Client: What surface of the target does this nanobody cover?

Consultant: A mostly helical patch on a Sel1 repeat family protein from the Pseudomonas fluorescens group, with charged and polar side chains around a few hydrophobic ones. Every structure and effect on binding here is computed, not measured.

Client: The target sequence is: MRVAEWLLDSPRLGDSRNAKHLAGRLLKQPAREGVVAAQSRLGQLMCRECGNARDRRIGQDLLRQAARAGDRRAQQELGLLED

The starting nanobody, numbered sequentially rather than by an antibody scheme, is: QVQLQESGGGLVQAGGSLTLSCAVSGLISSLDAVGWFRQAPGKEREFVAAIYLDDGDTYYTDSVKGRFTISRDNAKNTVFLQMNSLKPEDTAVYYCAAAGAPVYVRPRAPADYQYWGQGTQVTVSS

Backbone model:
């Protein structure tokens, strides 16, 4: 969890495709275990960085799980998808 | 559509071993995870183990760690549960379950699994 946040929040690394890919791999286990912040960040990455509809739908489900748990990032991200 | 069929259940003495199999057929490419759940009489269905098909990661309930191993045979689309050092409290109907898009599957959450087998009885005598 903490390494993934460092990768995404780093001014030098956060925009890198490689850093986003590594962060996504690191977020899988916490998200699977129900860590709300991990679900929010992984869901955001999947919705923004996905190349296909399948990953986008799974990412939206992650954001819904986090939003139901009260996560503000996930709630805001779902609002942006409601154009 | 995905179909799951369990096999390998039976009666075994405490301390013994069993291997359960879950044969997966149908639209297998749609799946992200396969898990095992169990339900003892008068109890709720509980999580036992799960394996993710993309990275091979495994998850176990605490009471089976070190005794049970989940694995897969990619060539045969079969998931196994090796159960060693069996105890009478392991007695239950064991269910195979599978899940995939659009759900992000939490391995321990039965509500996230869309496909279920019929169950196989495991009975551990003291």

Where does it sit?

Consultant: Its CDR1 meets target R54, and CDR2 gathers around target K28 and R32. CDR3 lies over the target's hydrophobic L42, I58 and L62, reaching D61, Q65 and E33. The best design so far is the template for each trial.

Client: Trial 1 combines D32S, Y59F and D112S. Binder D32 forms a salt bridge with target R54, Y59 lies against Q29, R32 and E33 and hydrogen-bonds to R32, and D112 grazes Q65. What happens?

Consultant: A large predicted loss, with no reliable pose. Removing a salt bridge and a hydrogen-bonding hydroxyl together may be too much, but the edits cannot be separated.

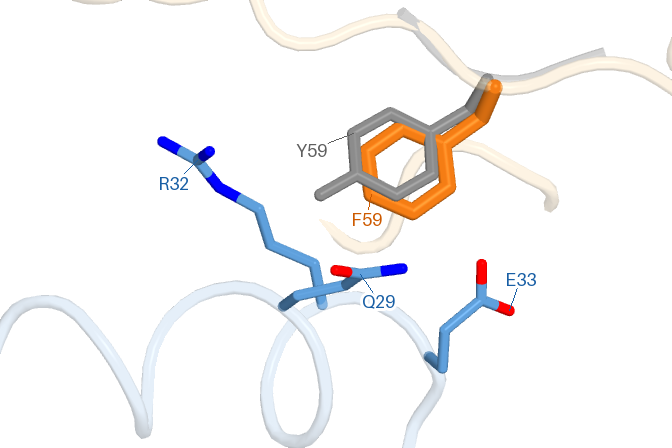
Y59F near target Q29, R32 and E33, with the old side chain gray, the new one orange and target residues blue. These views use one predicted model apiece and draw its polar contacts as dashes; only those that persist from model to model count as bonds in the text.

Client: Trial 2 is V103D in CDR3, where the valine only brushes target I58 and D61.

Consultant: Predicted affinity is far lower, and the binder has no dependable placement. A carboxylate beside target D61 probably brings charge repulsion.

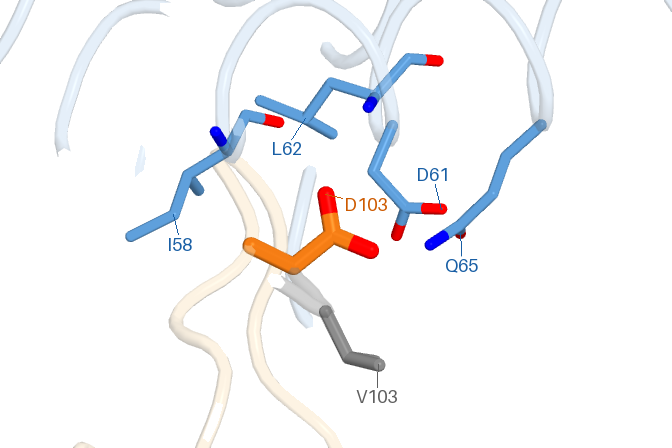
V103D overlaid on the template's pose, near target I58, D61, L62 and Q65.

Client: Trial 3 makes G100E, R106N and R108H in CDR3. G100 has no lasting contact, R106 rests on and hydrogen-bonds to target Q65, and R108 pairs with E33.

Consultant: The set is predicted to be very harmful, leaving the pose uncertain. Losing both arginines' contacts could explain it, as could stiffening the loop by replacing glycine.

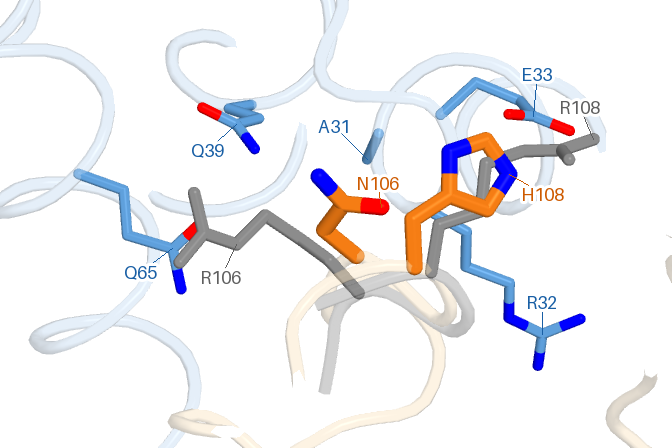
R106N and R108H overlaid on the template's pose, near target R32, E33 and Q65.

Client: What about trial 4, R106F alone, at that contact with target Q65?

Consultant: It is far inferior by the score, without a trustworthy pose. Phenylalanine offers bulk but cannot make arginine's hydrogen bond, which suggests that the polar tip matters.

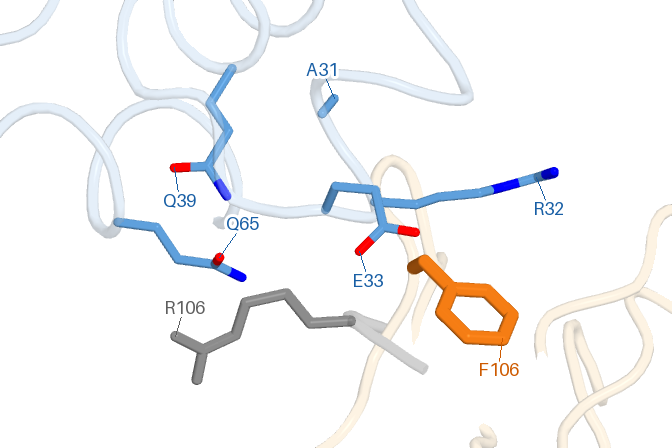
R106F overlaid on the template's pose, near target Q39 and Q65.

Client: Trial 5 joins Y52F, Y104F and D112S. Binder Y52 leans on target R32, and D112 grazes Q65. Y104 nestles among A31, R32, L42, I58 and L62, hydrogen-bonding to the K28 backbone and, through its own backbone, to D61 and Q65.

Consultant: This is a predicted gain, and all three edits enter the template. F52 still meets R32, F104 keeps everything except the K28 bond, and S112 has no stable contact. Binder G100 gains a backbone bond to R54 and V103 settles against D61, while A101 loses its packing on R54 and I58. Phenylalanine may suit the largely hydrophobic pocket, though no single edit can take the credit.

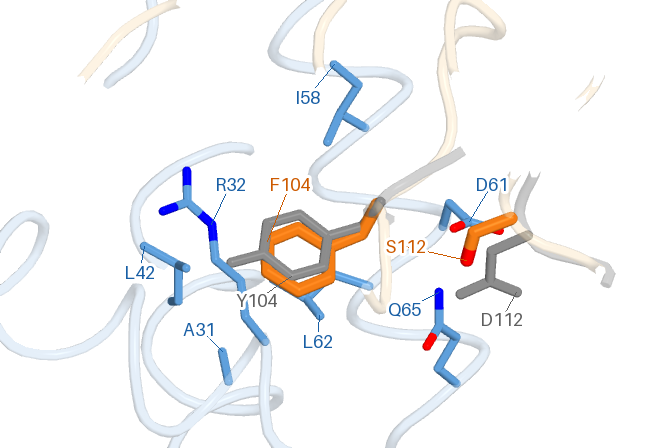
Y104F and D112S, with target A31, R32, L42, I58, D61, L62 and Q65.

Client: Trial 6 is P107E. That CDR3 proline sits against target R32.

Consultant: The predicted loss is large, and no convincing pose emerges. Glutamate might seem a good partner for arginine, but proline probably holds the loop in shape, and target E33 could repel the new charge.

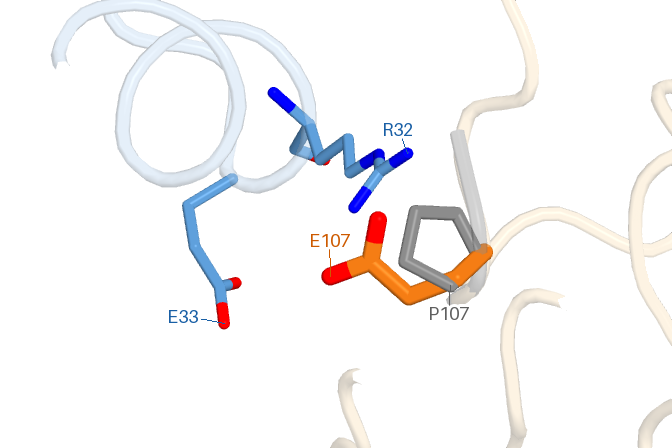
P107E overlaid on the template's pose, near target R32 and E33.

Client: Trial 7 is F52L, changing the CDR2 ring that rests on target R32.

Consultant: Predicted affinity is lower. Leucine still touches R32, and new hydrogen bonds link binder Y59 to Q29 and the V105 backbone to R32. However, binder D54 loses its salt bridges to K28 and R32, and S30 its backbone bond to R54. A flat ring may support the arginine and its partners better.

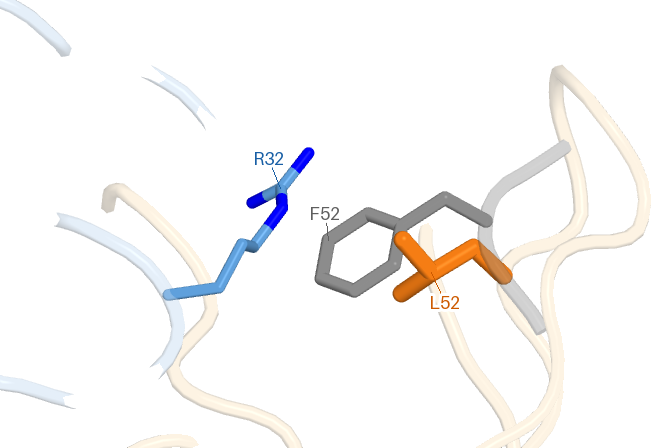
F52L beside target R32.

Client: Trial 8 combines D54S, A101G and F104S. Binder D54 bridges to target K28 and R32, A101 skims R54, and F104 occupies the pocket.

Consultant: Together they are predicted to be very harmful. The pose shifts, S54 hardly reaches R32, G101 still skims R54, and binder S30 and G100 lose their bonds to R54. S104 hydrogen-bonds to D61 and Q65 but packs only against L62. The emptied pocket and missing salt bridges are both plausible causes.

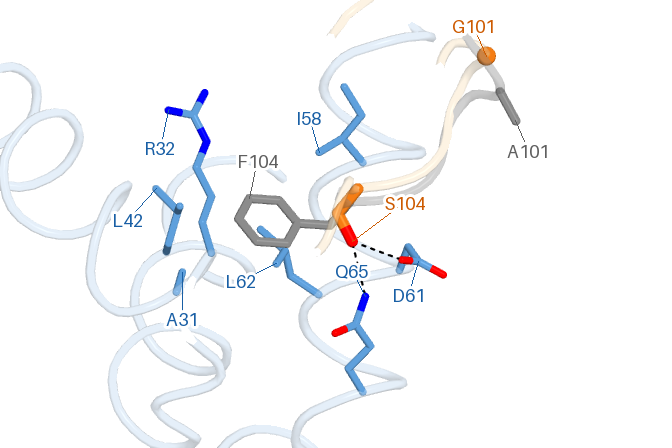
F104S and A101G, with target A31, R32, L42, I58, D61, L62 and Q65.

Client: Trial 9 is D57Y in CDR2, replacing another salt bridge to target R32.

Consultant: It is predicted to be harmless but no improvement, so the template keeps D57. The tyrosine lies against target Q29 instead. That packing may offset the lost bridge, especially with two other aspartates available to R32.

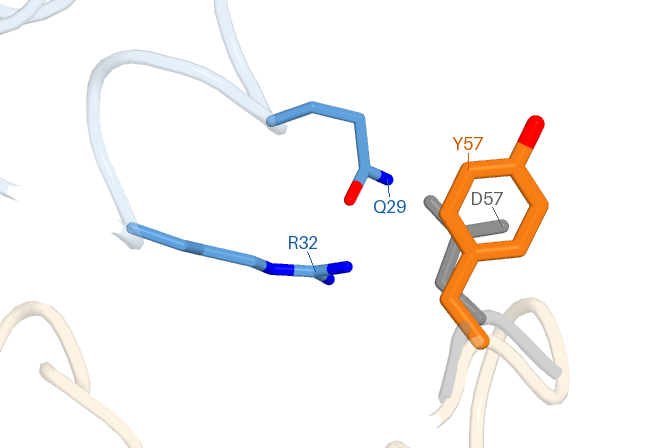
D57Y near target Q29 and R32.

Client: Trial 10 makes D32S, F52Y and P102E. Binder D32 pairs with target R54, F52 leans on R32, and P102 lightly touches R54, R57 and I58.

Consultant: The variant is much inferior by the score. E102 gains packing and a salt bridge with R57, Y52 stays on R32, and the bridge to K28 passes from binder D54 to D55. But S32 makes no lasting contact, and the backbone bonds from S30 and G100 to R54 disappear. Releasing R54 is a likely cause, though not an isolated one.

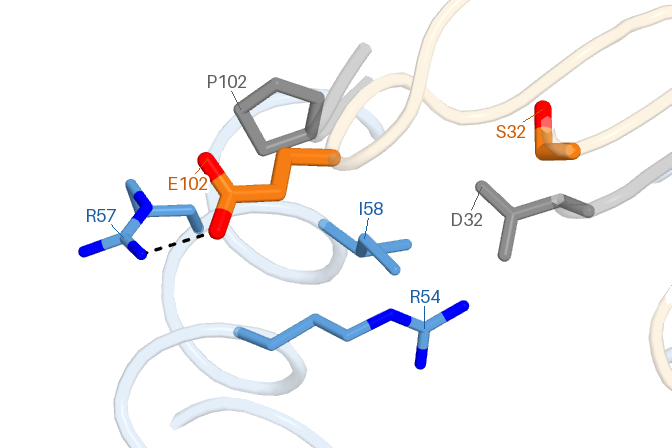
P102E and D32S near target R54, R57 and I58.

Client: Trial 11 is V103Y. In this template the valine lies against target D61.

Consultant: The edit is predicted to be helpful and joins the template. Tyrosine also rests on D61. Binder A101 regains its packing on R54 and I58, and R108 adds packing on E33, while G100 loses its R54 bond. A broad, uncharged ring may seat the loop better without the repulsion suspected for aspartate.

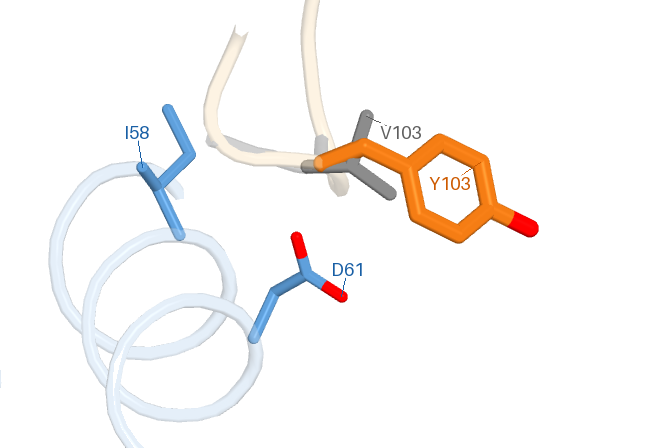
V103Y near target I58 and D61.

Client: Trial 12 is D55N, at a CDR2 salt bridge to target R32.

Consultant: That brings a large predicted loss, with no reliable placement. Asparagine keeps roughly the same shape but is neutral, so the negative charge appears important here, more so than at position 57.

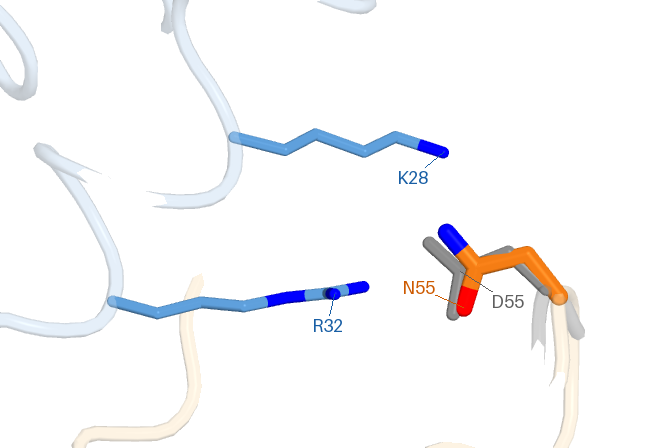
D55N overlaid on the template's pose, near target K28 and R32.

Client: Trial 13 combines F104D, V105L and R106T. F104 fills the pocket, V105 grazes target R32, and R106 hydrogen-bonds to Q65.

Consultant: Predicted affinity is much lower, and the pose is unresolved. Burying a charge among hydrophobic residues is usually costly, and threonine has far less reach than arginine. Leucine's contribution is unknown.

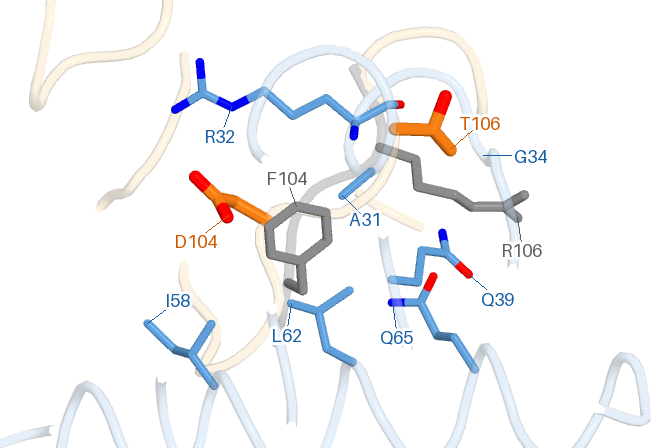
F104D and R106T overlaid on the template's pose, near target R32, I58, L62 and Q65.

Client: Trial 14 is R106P, again at the hydrogen bond to target Q65.

Consultant: By the score it is far inferior, and its placement is uncertain. Like phenylalanine, proline has no side-chain donor for Q65, and it may also distort the loop.

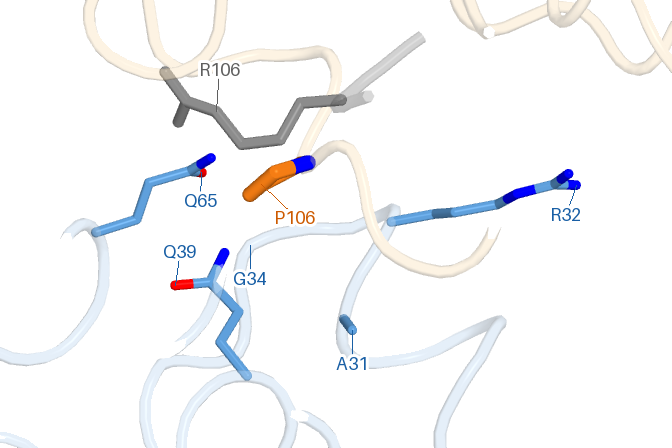
R106P near target R32, Q39 and Q65.

Client: Trial 15 makes F52L, D54M and F104L. These replace the ring on target R32, the aspartate bridging K28 and R32, and the pocket ring.

Consultant: The combination is predicted to be very harmful and yields no credible pose. F52L is already unfavorable alone, methionine cannot form salt bridges, and leucine may underfill the pocket. Their separate shares are unclear.

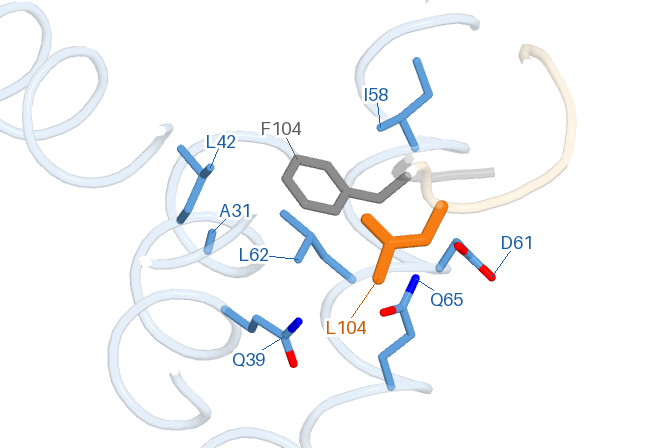
F104L overlaid on the template's pose, near target A31, L42, I58 and L62.

Client: Trial 16 is F104W, in the pocket formed by target A31, R32, L42, I58 and L62.

Consultant: Predicted affinity is about unchanged, so F104 stays. Tryptophan keeps the existing contacts, hydrogen-bonds to the A31 backbone and adds packing on Q65. The pocket seems to accept a larger ring, but the contacts do not explain why it brings no gain.

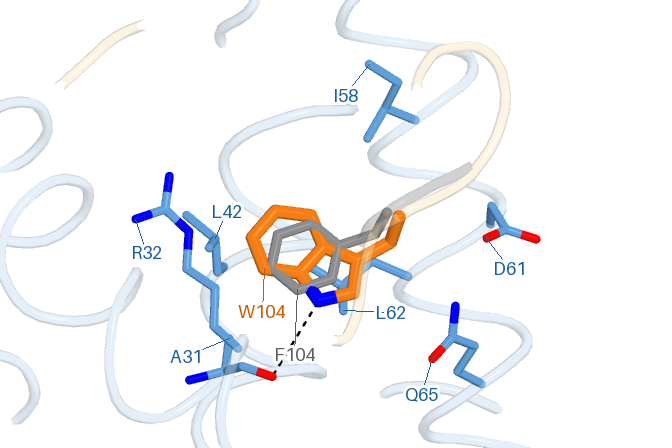
F104W among target A31, R32, L42, I58, D61, L62 and Q65.

Client: Which design is best overall?

Consultant: The one from trial 11, carrying Y52F, V103Y, Y104F and D112S. It is far superior to the start by the score, with a confidently modelled interface.

Its sequence is: QVQLQESGGGLVQAGGSLTLSCAVSGLISSLDAVGWFRQAPGKEREFVAAIFLDDGDTYYTDSVKGRFTISRDNAKNTVFLQMNSLKPEDTAVYYCAAAGAPYFVRPRAPASYQYWGQGTQVTVSS

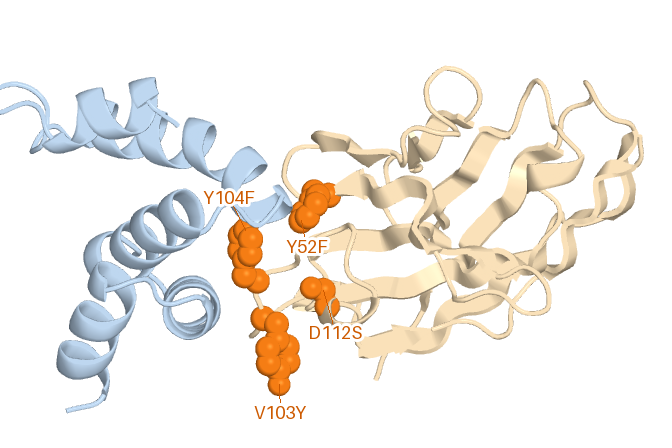
The final complex, with the target pale blue, the binder pale orange and side chains that differ from the start as orange spheres.

Client: What does this target want from a binder?

Consultant: The predictions favor an aromatic ring at binder position 104, in the pocket lined by target L42, I58 and L62, with tyrosine at 103 against D61. Around target R32, they favor a ring at 52, proline at 107 and a negative charge at 55, while 57 tolerates tyrosine. Arginine at 106 suits target Q65.

The best model also uses binder D32 against target R54, D54 against K28 and R32, Y59 against R32, and R108 against E33. These look worth keeping, though they change only in combined edits. The predictions argue against acids at 103 or 107, leucine at 52, neutralizing D55, replacing R106 and, less certainly, small or charged side chains at 104.